Engineer: The target is a DUF4440 domain-containing protein from Alphaproteobacteria: MAKTRPHSDTELLNALLECEARVWQALQTGDSAADAALLSADFLGVYPDGFAGREDHVAQISAGASIDRYEITDAKVRAMGQDHGLLSYRALYSRCGKEVEEVMYVSSIWQRSDAGWVNTFSQDTPALGPERETN

The starting binder is a nanobody, numbered sequentially along its chain: EVQLVESGGGVVQPGRSLRLSCAASGFSLTEMIMHWVRQAPGKGLEWIGWIGPSGLTNYNPSLKSLVTISRDDSTNTLYLQMNSLRAEDTAIYYCARLDWITGQIRLGYWGKGTLVTVSS

Modelled complex:
């Protein structure tokens, strides 16, 4: 993991996209340890069915992979002081065992430390209506 | 100012391996997600994979067992290793700096490509 602070919004965007991809890949492979390592102890997830902590997030893959495929597009980043960044993006994804693709907009807050980035907050906003890749 | 130059293409026999290079200038590869993409004759673009600032890789599932992306930070050079080449791997291969980490390619900085022809 990179230990230096990004010097521009473009560098921050690329760093946080890679961090976000690590979480998605943990969900794709059912890697509970990798997932837990990316989330802060006080992680807050905000989902259509309610709030979740780190243990709740990890539990979704306790029986194996939860995500089959994912695609991140339209990503935006905002620096939040020197040690935090907000990443917002559109996700097109499919769940393991399902044939339908879903779309949502995700906002995640990542906190920089000497040890690397940790995800402290994530919020999923399901897309309205039948939205395709062109949005 | 940003430039990407692919090299290492050519004619190669089926079953052989080939390593392509992408020399980057105007930015550091350690700051960006970098992609490899190919286009076979008469076909659309096919995303191969990416490598992130810290070295995380992600590959097109259909190619995952056949390709490896790496880089040399000291020479600012990106590599694509391809193994067990088949006639269907004949394509122009591009490296690209894009805003996204998935296989859908939009706007970004592209090299001019290097042609790989797999032929007996």
């Amino acid at each position: 993991m990179a230990k230096t602070r990004p010097h521009s919004d473009t560098e921050l965007l690329n760093a946080l996209l890679e961090c976000e991809a690590r979480v998605w890949q943990a969900l794709q492979t059912g890697d509970s340890a990798a997932d837990a390592a990316l989330l802060s102890a006080d992680f807050l997830g905000v989902y259509p069915d309610g709030f979740a902590g780190r243990e709740d997030h990890v539990a979704q893959i306790s029986a194996g992979a939860s995500i089959d495929r994912y695609e991140i597009t339209d990503a935006k980043v905002r620096a939040m002081g020197q040690d935090h960044g907000l990443l917002s993006y559109r996700a097109l994804y499919s769940r393991c065992g399902k044939e339908v693709e879903e779309v949502m907009y995700v906002s995640s807050i990542w906190q920089r430390s000497d040890a690397g980035w940790v995800n402290t907050f994530s919020q999923d906003t399901p897309a309205l209506g039948p939205e395709r890749e062109t949005n | 100012e940003v430039q990407l130059v692919e090299s290492g293409g050519g004619v190669v026999q089926p079953g052989r391996s080939l390593r392509l290079s992408c020399a980057a200038s105007g930015f550091s590869l350690t700051e960006m997600i970098m992609h490899w993409v190919r286009q076979a004759p008469g076909k659309g673009l096919e995303w191969i994979g990416w490598i992130g600032p810290s070295g995380l890789t992600n590959y097109n599932p259909s190619l995952k067992s056949l390709v490896t992306i790496s880089r040399d930070d000291s020479t600012n050079t990106l590599y694509l290793q391809m193994n067990s080449l088949r006639a269907e791997d004949t394509a122009i291969y591009y490296c690209a700096r894009l805003d996204w980490i998935t296989g859908q390619i939009r706007l970004g900085y592209w090299g001019k490509g290097t042609l790989v022809t797999v032929s007996s």

Analyst: Every structure and binding effect here is a computed prediction, not a measurement.

Engineer: How do you rate M32Y/T102D as a change to the binder?

Analyst: Strongly beneficial, by prediction. In CDR1, Met32 touches only the target's Thr10, while Tyr32 also reaches Glu11 and Asn14. In CDR3, Thr102 grazes the target and Asp102 makes no lasting contact. The binder also shifts, so its Trp100 meets target Lys76 and gains a backbone hydrogen bond to Thr10, and its Ile105 meets target Ala75. The broader ring plausibly helps, though either edit could contribute. This candidate becomes the template for further edits.

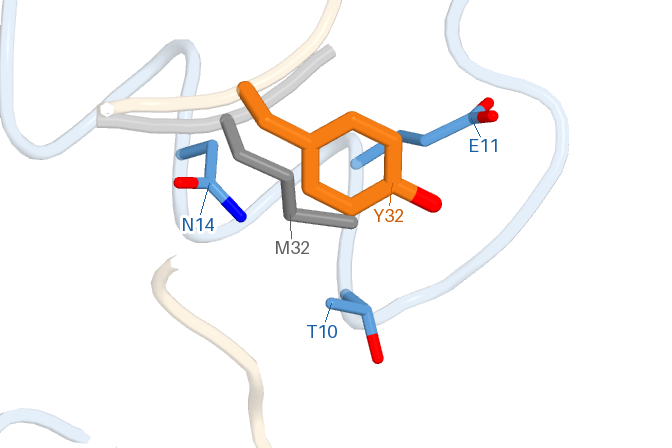
M32Y, with the old side chain gray, the new one orange, and target Thr10, Glu11 and Asn14 blue. The close-ups each come from a single predicted structure, whose polar contacts are dashed; the text follows the consensus of the predictions, so the two can differ.

Engineer: What would you expect from L98R/D99E?

Analyst: Expect much weaker binding. In the template's CDR3, Leu98 lies against target Asn14 and forms a backbone hydrogen bond to it, while Asp99 touches target Thr10. The candidate has no reliable placement, perhaps because the longer side chains fit poorly against that helix.

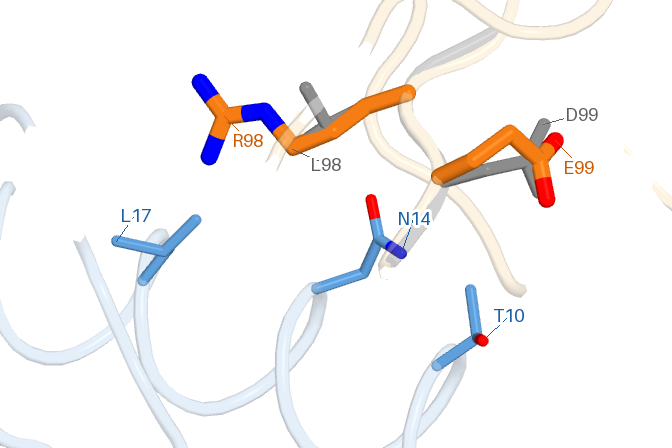
L98R/D99E overlaid on the template's pose, near target Thr10, Asn14 and Leu17.

Engineer: What's the binding outcome of W50V?

Analyst: A large predicted reduction. Trp50 in CDR2 covers Ala21 on the target helix. Valine is probably too short to reach so small a partner, and the binder's position becomes uncertain.

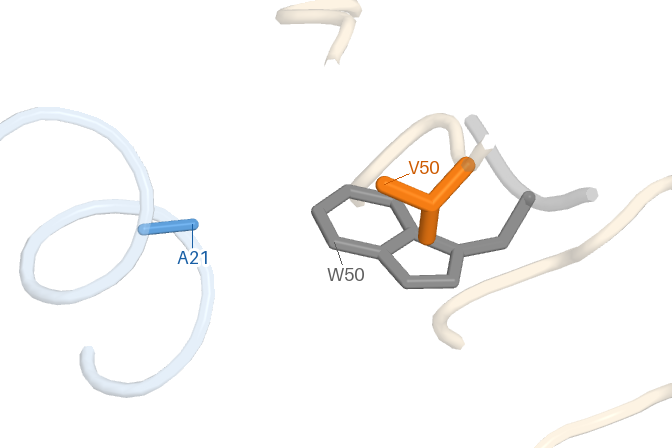
W50V beside target Ala21.

Engineer: If you tried S54N/L56H, what would you anticipate?

Analyst: A steep decline in predicted binding. In CDR2, Ser54 hydrogen-bonds to target Glu18 and Arg22, and Leu56 nestles among target Glu18, Ala21, Arg22 and Gln25. No convincing complex forms, which could reflect disturbed hydrogen bonds, poorer packing or both.

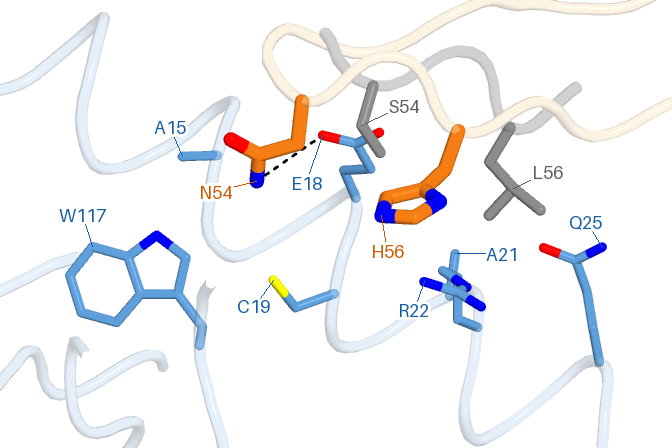
S54N/L56H with target Glu18, Ala21, Arg22 and Gln25.

Engineer: How would you rate G52K/L98P?

Analyst: Very harmful, as modelled, with no dependable pose. The binder's Gly52 just brushes target Glu18 and may leave little room for lysine. Proline lacks an amide hydrogen and restricts the backbone, so it could upset Leu98's bond to target Asn14.

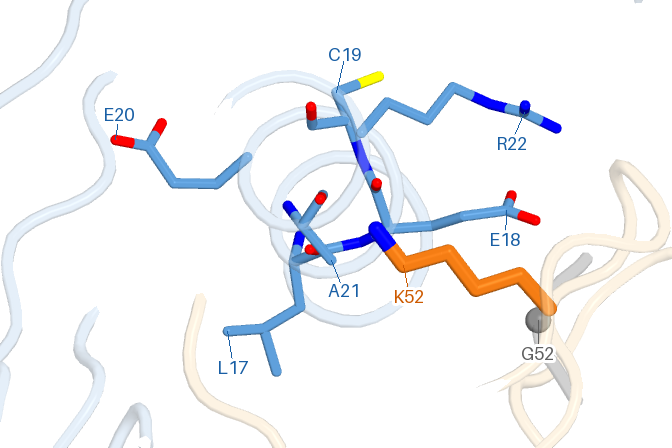
G52K overlaid on the template's pose, near target Leu17, Glu18 and Ala21.

Engineer: What should I expect with E31K?

Analyst: Expect stronger binding. Glu31 in CDR1 sits against the target's Glu11, putting two negative charges close together. Lys31 keeps the contact, and relief of that repulsion may explain the gain. This candidate is now the template.

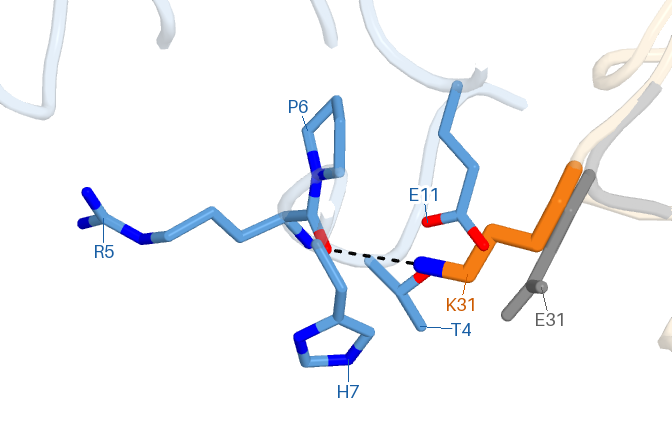
E31K with target Glu11 and nearby Arg5 and His7.

Engineer: What does Y32L/G52R do to binding?

Analyst: It sharply reduces it, in the prediction. Leucine removes the ring spanning target Thr10, Glu11 and Asn14, while arginine adds bulk beside target Glu18. The binder cannot be placed with confidence, and either edit could be responsible.

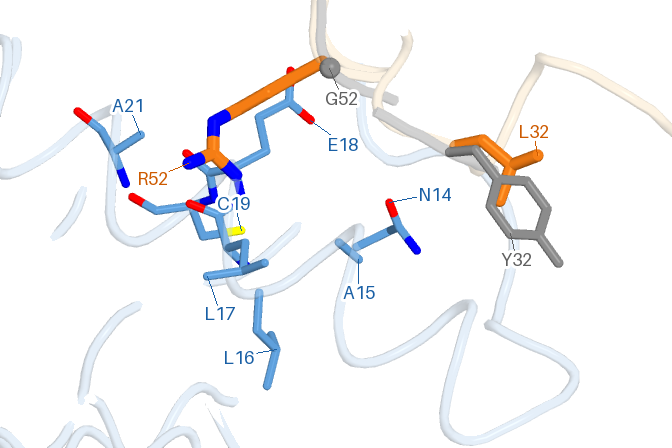
Y32L/G52R overlaid on the template's pose, near target Asn14, Leu17 and Glu18.

Engineer: What would you anticipate from P53E/G55I?

Analyst: A large predicted decline, with no settled pose. The binder's Pro53 rests on target Asn14 and Glu18, and its Gly55 makes a backbone hydrogen bond to Glu18. A new glutamate might repel that acid, and isoleucine might strain the CDR2 turn.

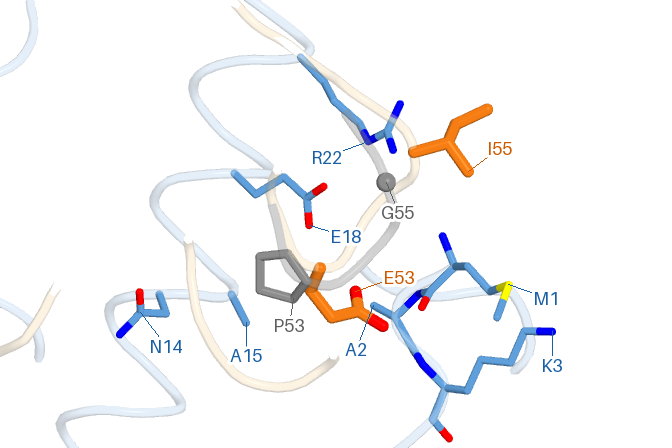
P53E/G55I overlaid on the template's pose, near target Asn14, Glu18 and Arg22.

Engineer: Rate Y32E for me.

Analyst: Most likely very harmful, by prediction. Tyr32's packing across target Thr10, Glu11 and Asn14 gives way to an uncertain pose. This lone edit suggests that the position matters, since glutamate offers less surface and brings negative charge toward Glu11.

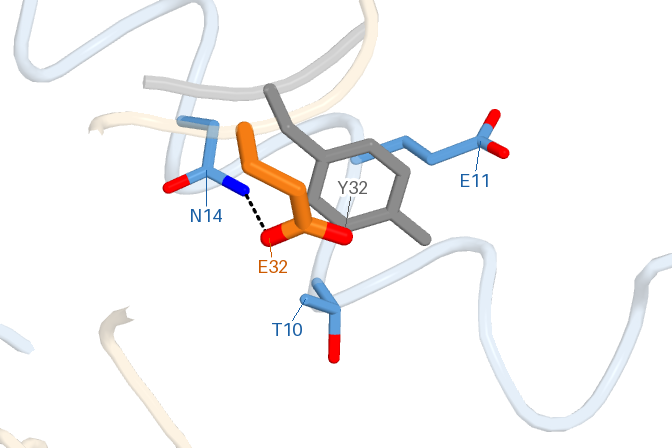
Y32E facing target Thr10, Glu11 and Asn14.

Engineer: What would you expect if S54N/G103L were applied?

Analyst: Expect far weaker binding. Asparagine can form hydrogen bonds, but may be too long to reproduce Ser54's with target Glu18 and Arg22. Gly103 in CDR3 skims target Ala75 and Lys76, where leucine could crowd. Without a trustworthy pose, both explanations are tentative.

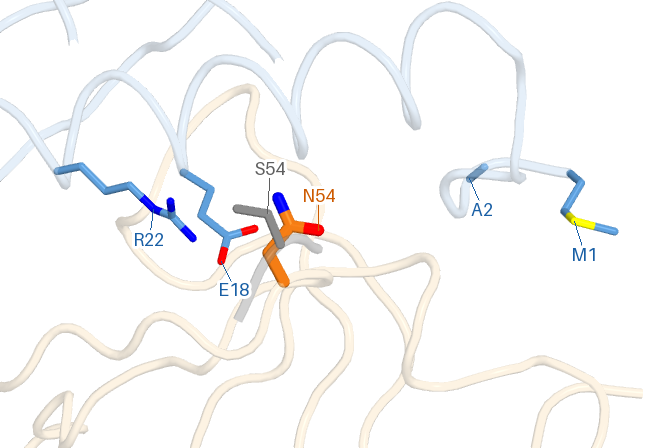
S54N beside target Glu18 and Arg22.

Engineer: What's the outcome of S54L?

Analyst: A large reduction in computed binding. Leu54 keeps the backbone hydrogen bonds to target Glu18 and Arg22 and leans on Glu18, but serine's side-chain bonds to both disappear. Hydrophobic contact apparently cannot replace a hydroxyl between these charged residues.

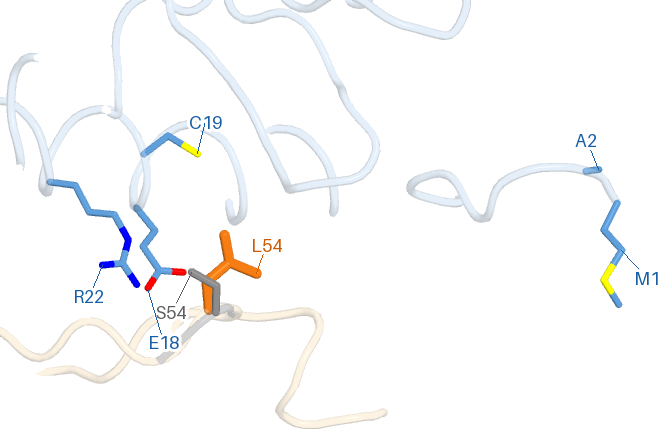
S54L with target Glu18, Cys19 and Arg22.

Engineer: If you tried K31Q/P53I, what would follow?

Analyst: A marked decline in predicted binding, leaving the pose unresolved. Glutamine removes the positive charge beside target Glu11, and isoleucine replaces the proline lying on target Asn14 and Glu18. Proline may help shape CDR2, but its role isn't isolated.

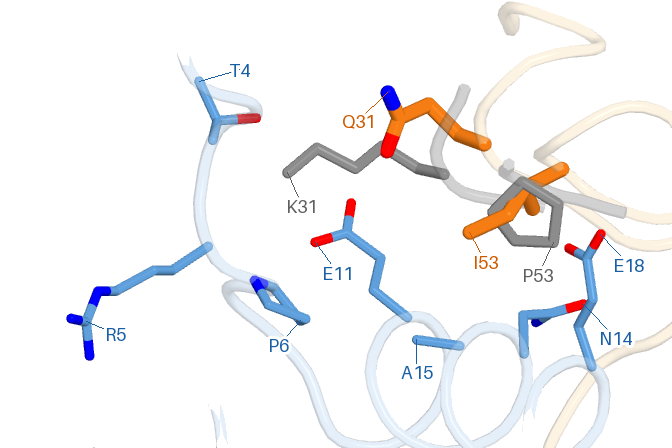
K31Q/P53I with target Glu11, Asn14 and Glu18.

Engineer: How does Y32T/G52I rate?

Analyst: Highly unfavorable, as computed. Threonine probably cannot span target Thr10, Glu11 and Asn14 as tyrosine does, and isoleucine may crowd the helix near Glu18. No credible arrangement emerges to distinguish these effects.

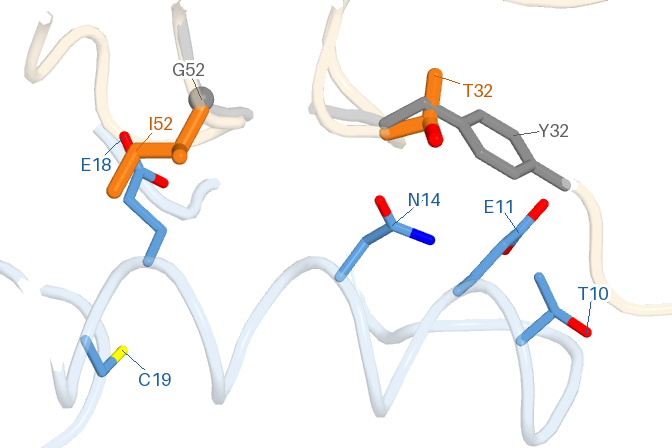
Y32T/G52I overlaid on the template's pose, near target Thr10, Glu11, Asn14 and Glu18.

Engineer: What do you expect of Y32K/S54Y?

Analyst: Expect much weaker binding, with no clear docking position. The binder gives up both its ring against target Thr10, Glu11 and Asn14 and its serine at Glu18 and Arg22. Tyr54 has a hydroxyl too, but presumably holds it too far out.

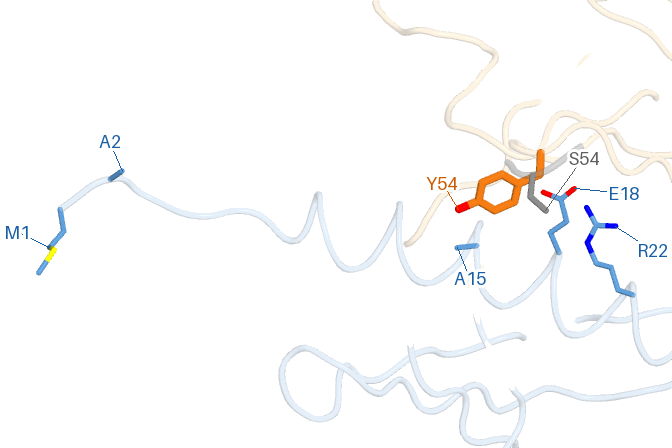
S54Y near target Ala15, Glu18 and Arg22.

Engineer: What's the binding outcome of K31D/W100Y?

Analyst: A predicted improvement, making this the template. Like Trp100, Tyr100 in CDR3 fits among target Asp9, Thr10, Leu13, Lys76 and Val77. It adds a hydrogen bond to Val77's backbone, plus a backbone bond to Thr10 that the preceding template lacks. Asp31 still touches target Glu11 but brings back the like-charge pairing. Tyrosine may outweigh that cost, though the two edits aren't separated.

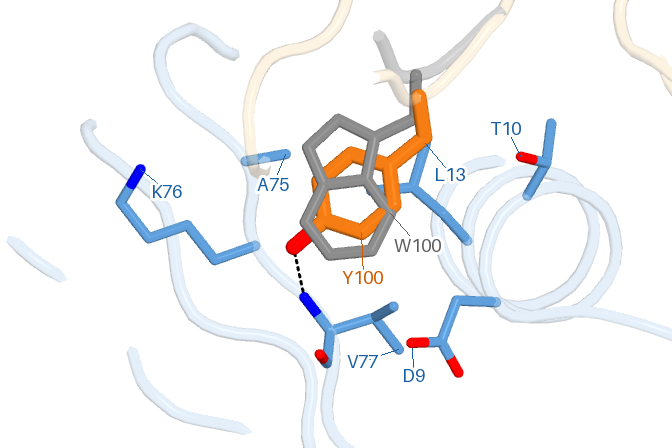
W100Y among target Asp9, Thr10, Leu13, Lys76 and Val77.

Engineer: What would you anticipate with N58Y/L98M?

Analyst: Essentially no predicted change. In CDR2, Asn58 hardly reaches target Gln25 and Tyr70, whereas Tyr58 lies against Tyr70 and hydrogen-bonds to its backbone. Met98 preserves the backbone bond to target Asn14. However, the binder's Tyr32 loses its packing against target Glu11 and Asn14, possibly cancelling the gain. The template stays.

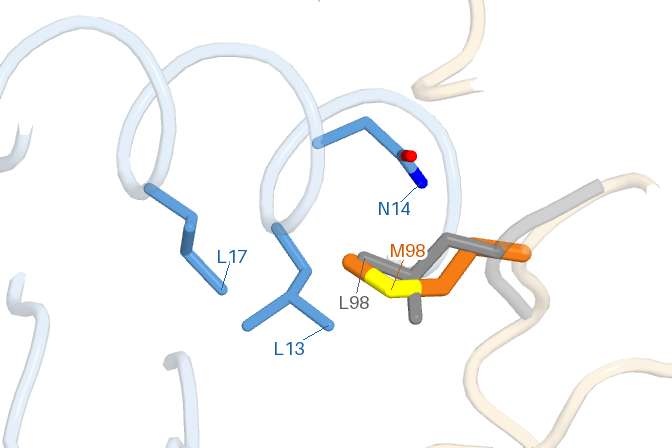
L98M beside target Leu13, Asn14 and Leu17.

Engineer: How do you rate L56K?

Analyst: Very harmful, the prediction says. Leu56 fits against target Glu18, Ala21, Arg22 and Gln25, and with lysine the binder finds no definite pose. Despite the nearby acid, this patch seems to prefer a nonpolar side chain, and Arg22 may repel the added charge.

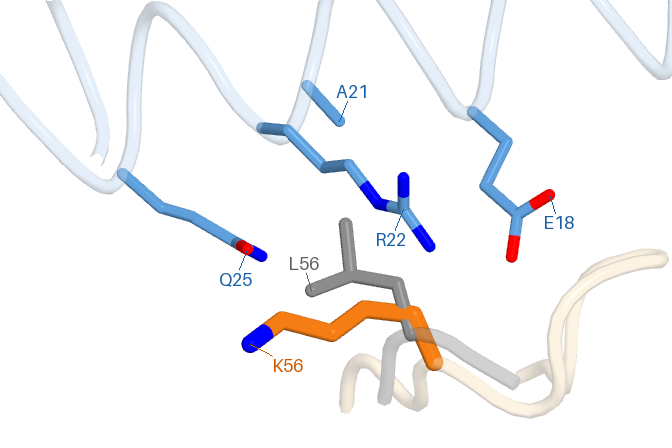
L56K among target Glu18, Ala21, Arg22 and Gln25.

Engineer: Which candidate ranks best overall?

Analyst: The one carrying E31D/M32Y/W100Y/T102D relative to the start. It has a confidently modelled interface and is predicted to bind far better than the starting binder: EVQLVESGGGVVQPGRSLRLSCAASGFSLTDYIMHWVRQAPGKGLEWIGWIGPSGLTNYNPSLKSLVTISRDDSTNTLYLQMNSLRAEDTAIYYCARLDYIDGQIRLGYWGKGTLVTVSS

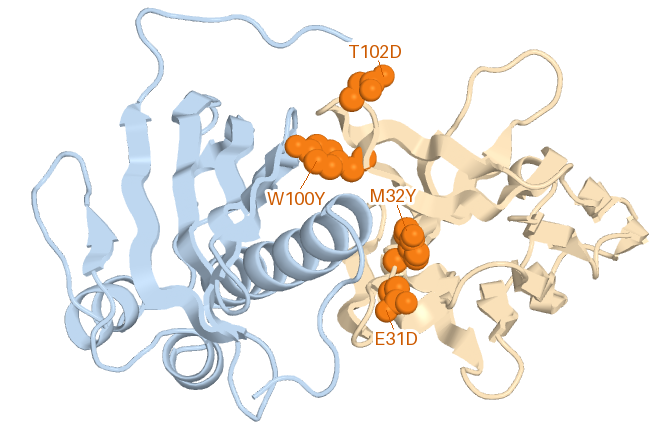
The whole final complex, with the target pale blue, the binder pale orange and side chains that differ from the start as orange spheres.

Engineer: What does this target want from a binder?

Analyst: The predictions favor close packing along the target helix from Asp9 to Gln25. On the binder, that means tyrosine at 32, tryptophan at 50, leucine at 56, and a small hydroxyl at 54 for target Glu18 and Arg22. The binder's Ile33 and Leu98 hold target Asn14 through backbone hydrogen bonds. Its Tyr100 bridges the helix and the strand at target Lys76 and Val77, with binder Gly103 and Ile105 alongside.

The predictions disfavor shrinking Trp50, replacing Ser54, or putting charge at 32 or 56. They also suggest keeping Gly52, Pro53 and Gly55, though that evidence comes only from paired edits. Position 31 is more forgiving: lysine outranks glutamate, yet the best candidate carries aspartate. Added contacts appear most useful when the existing ones survive.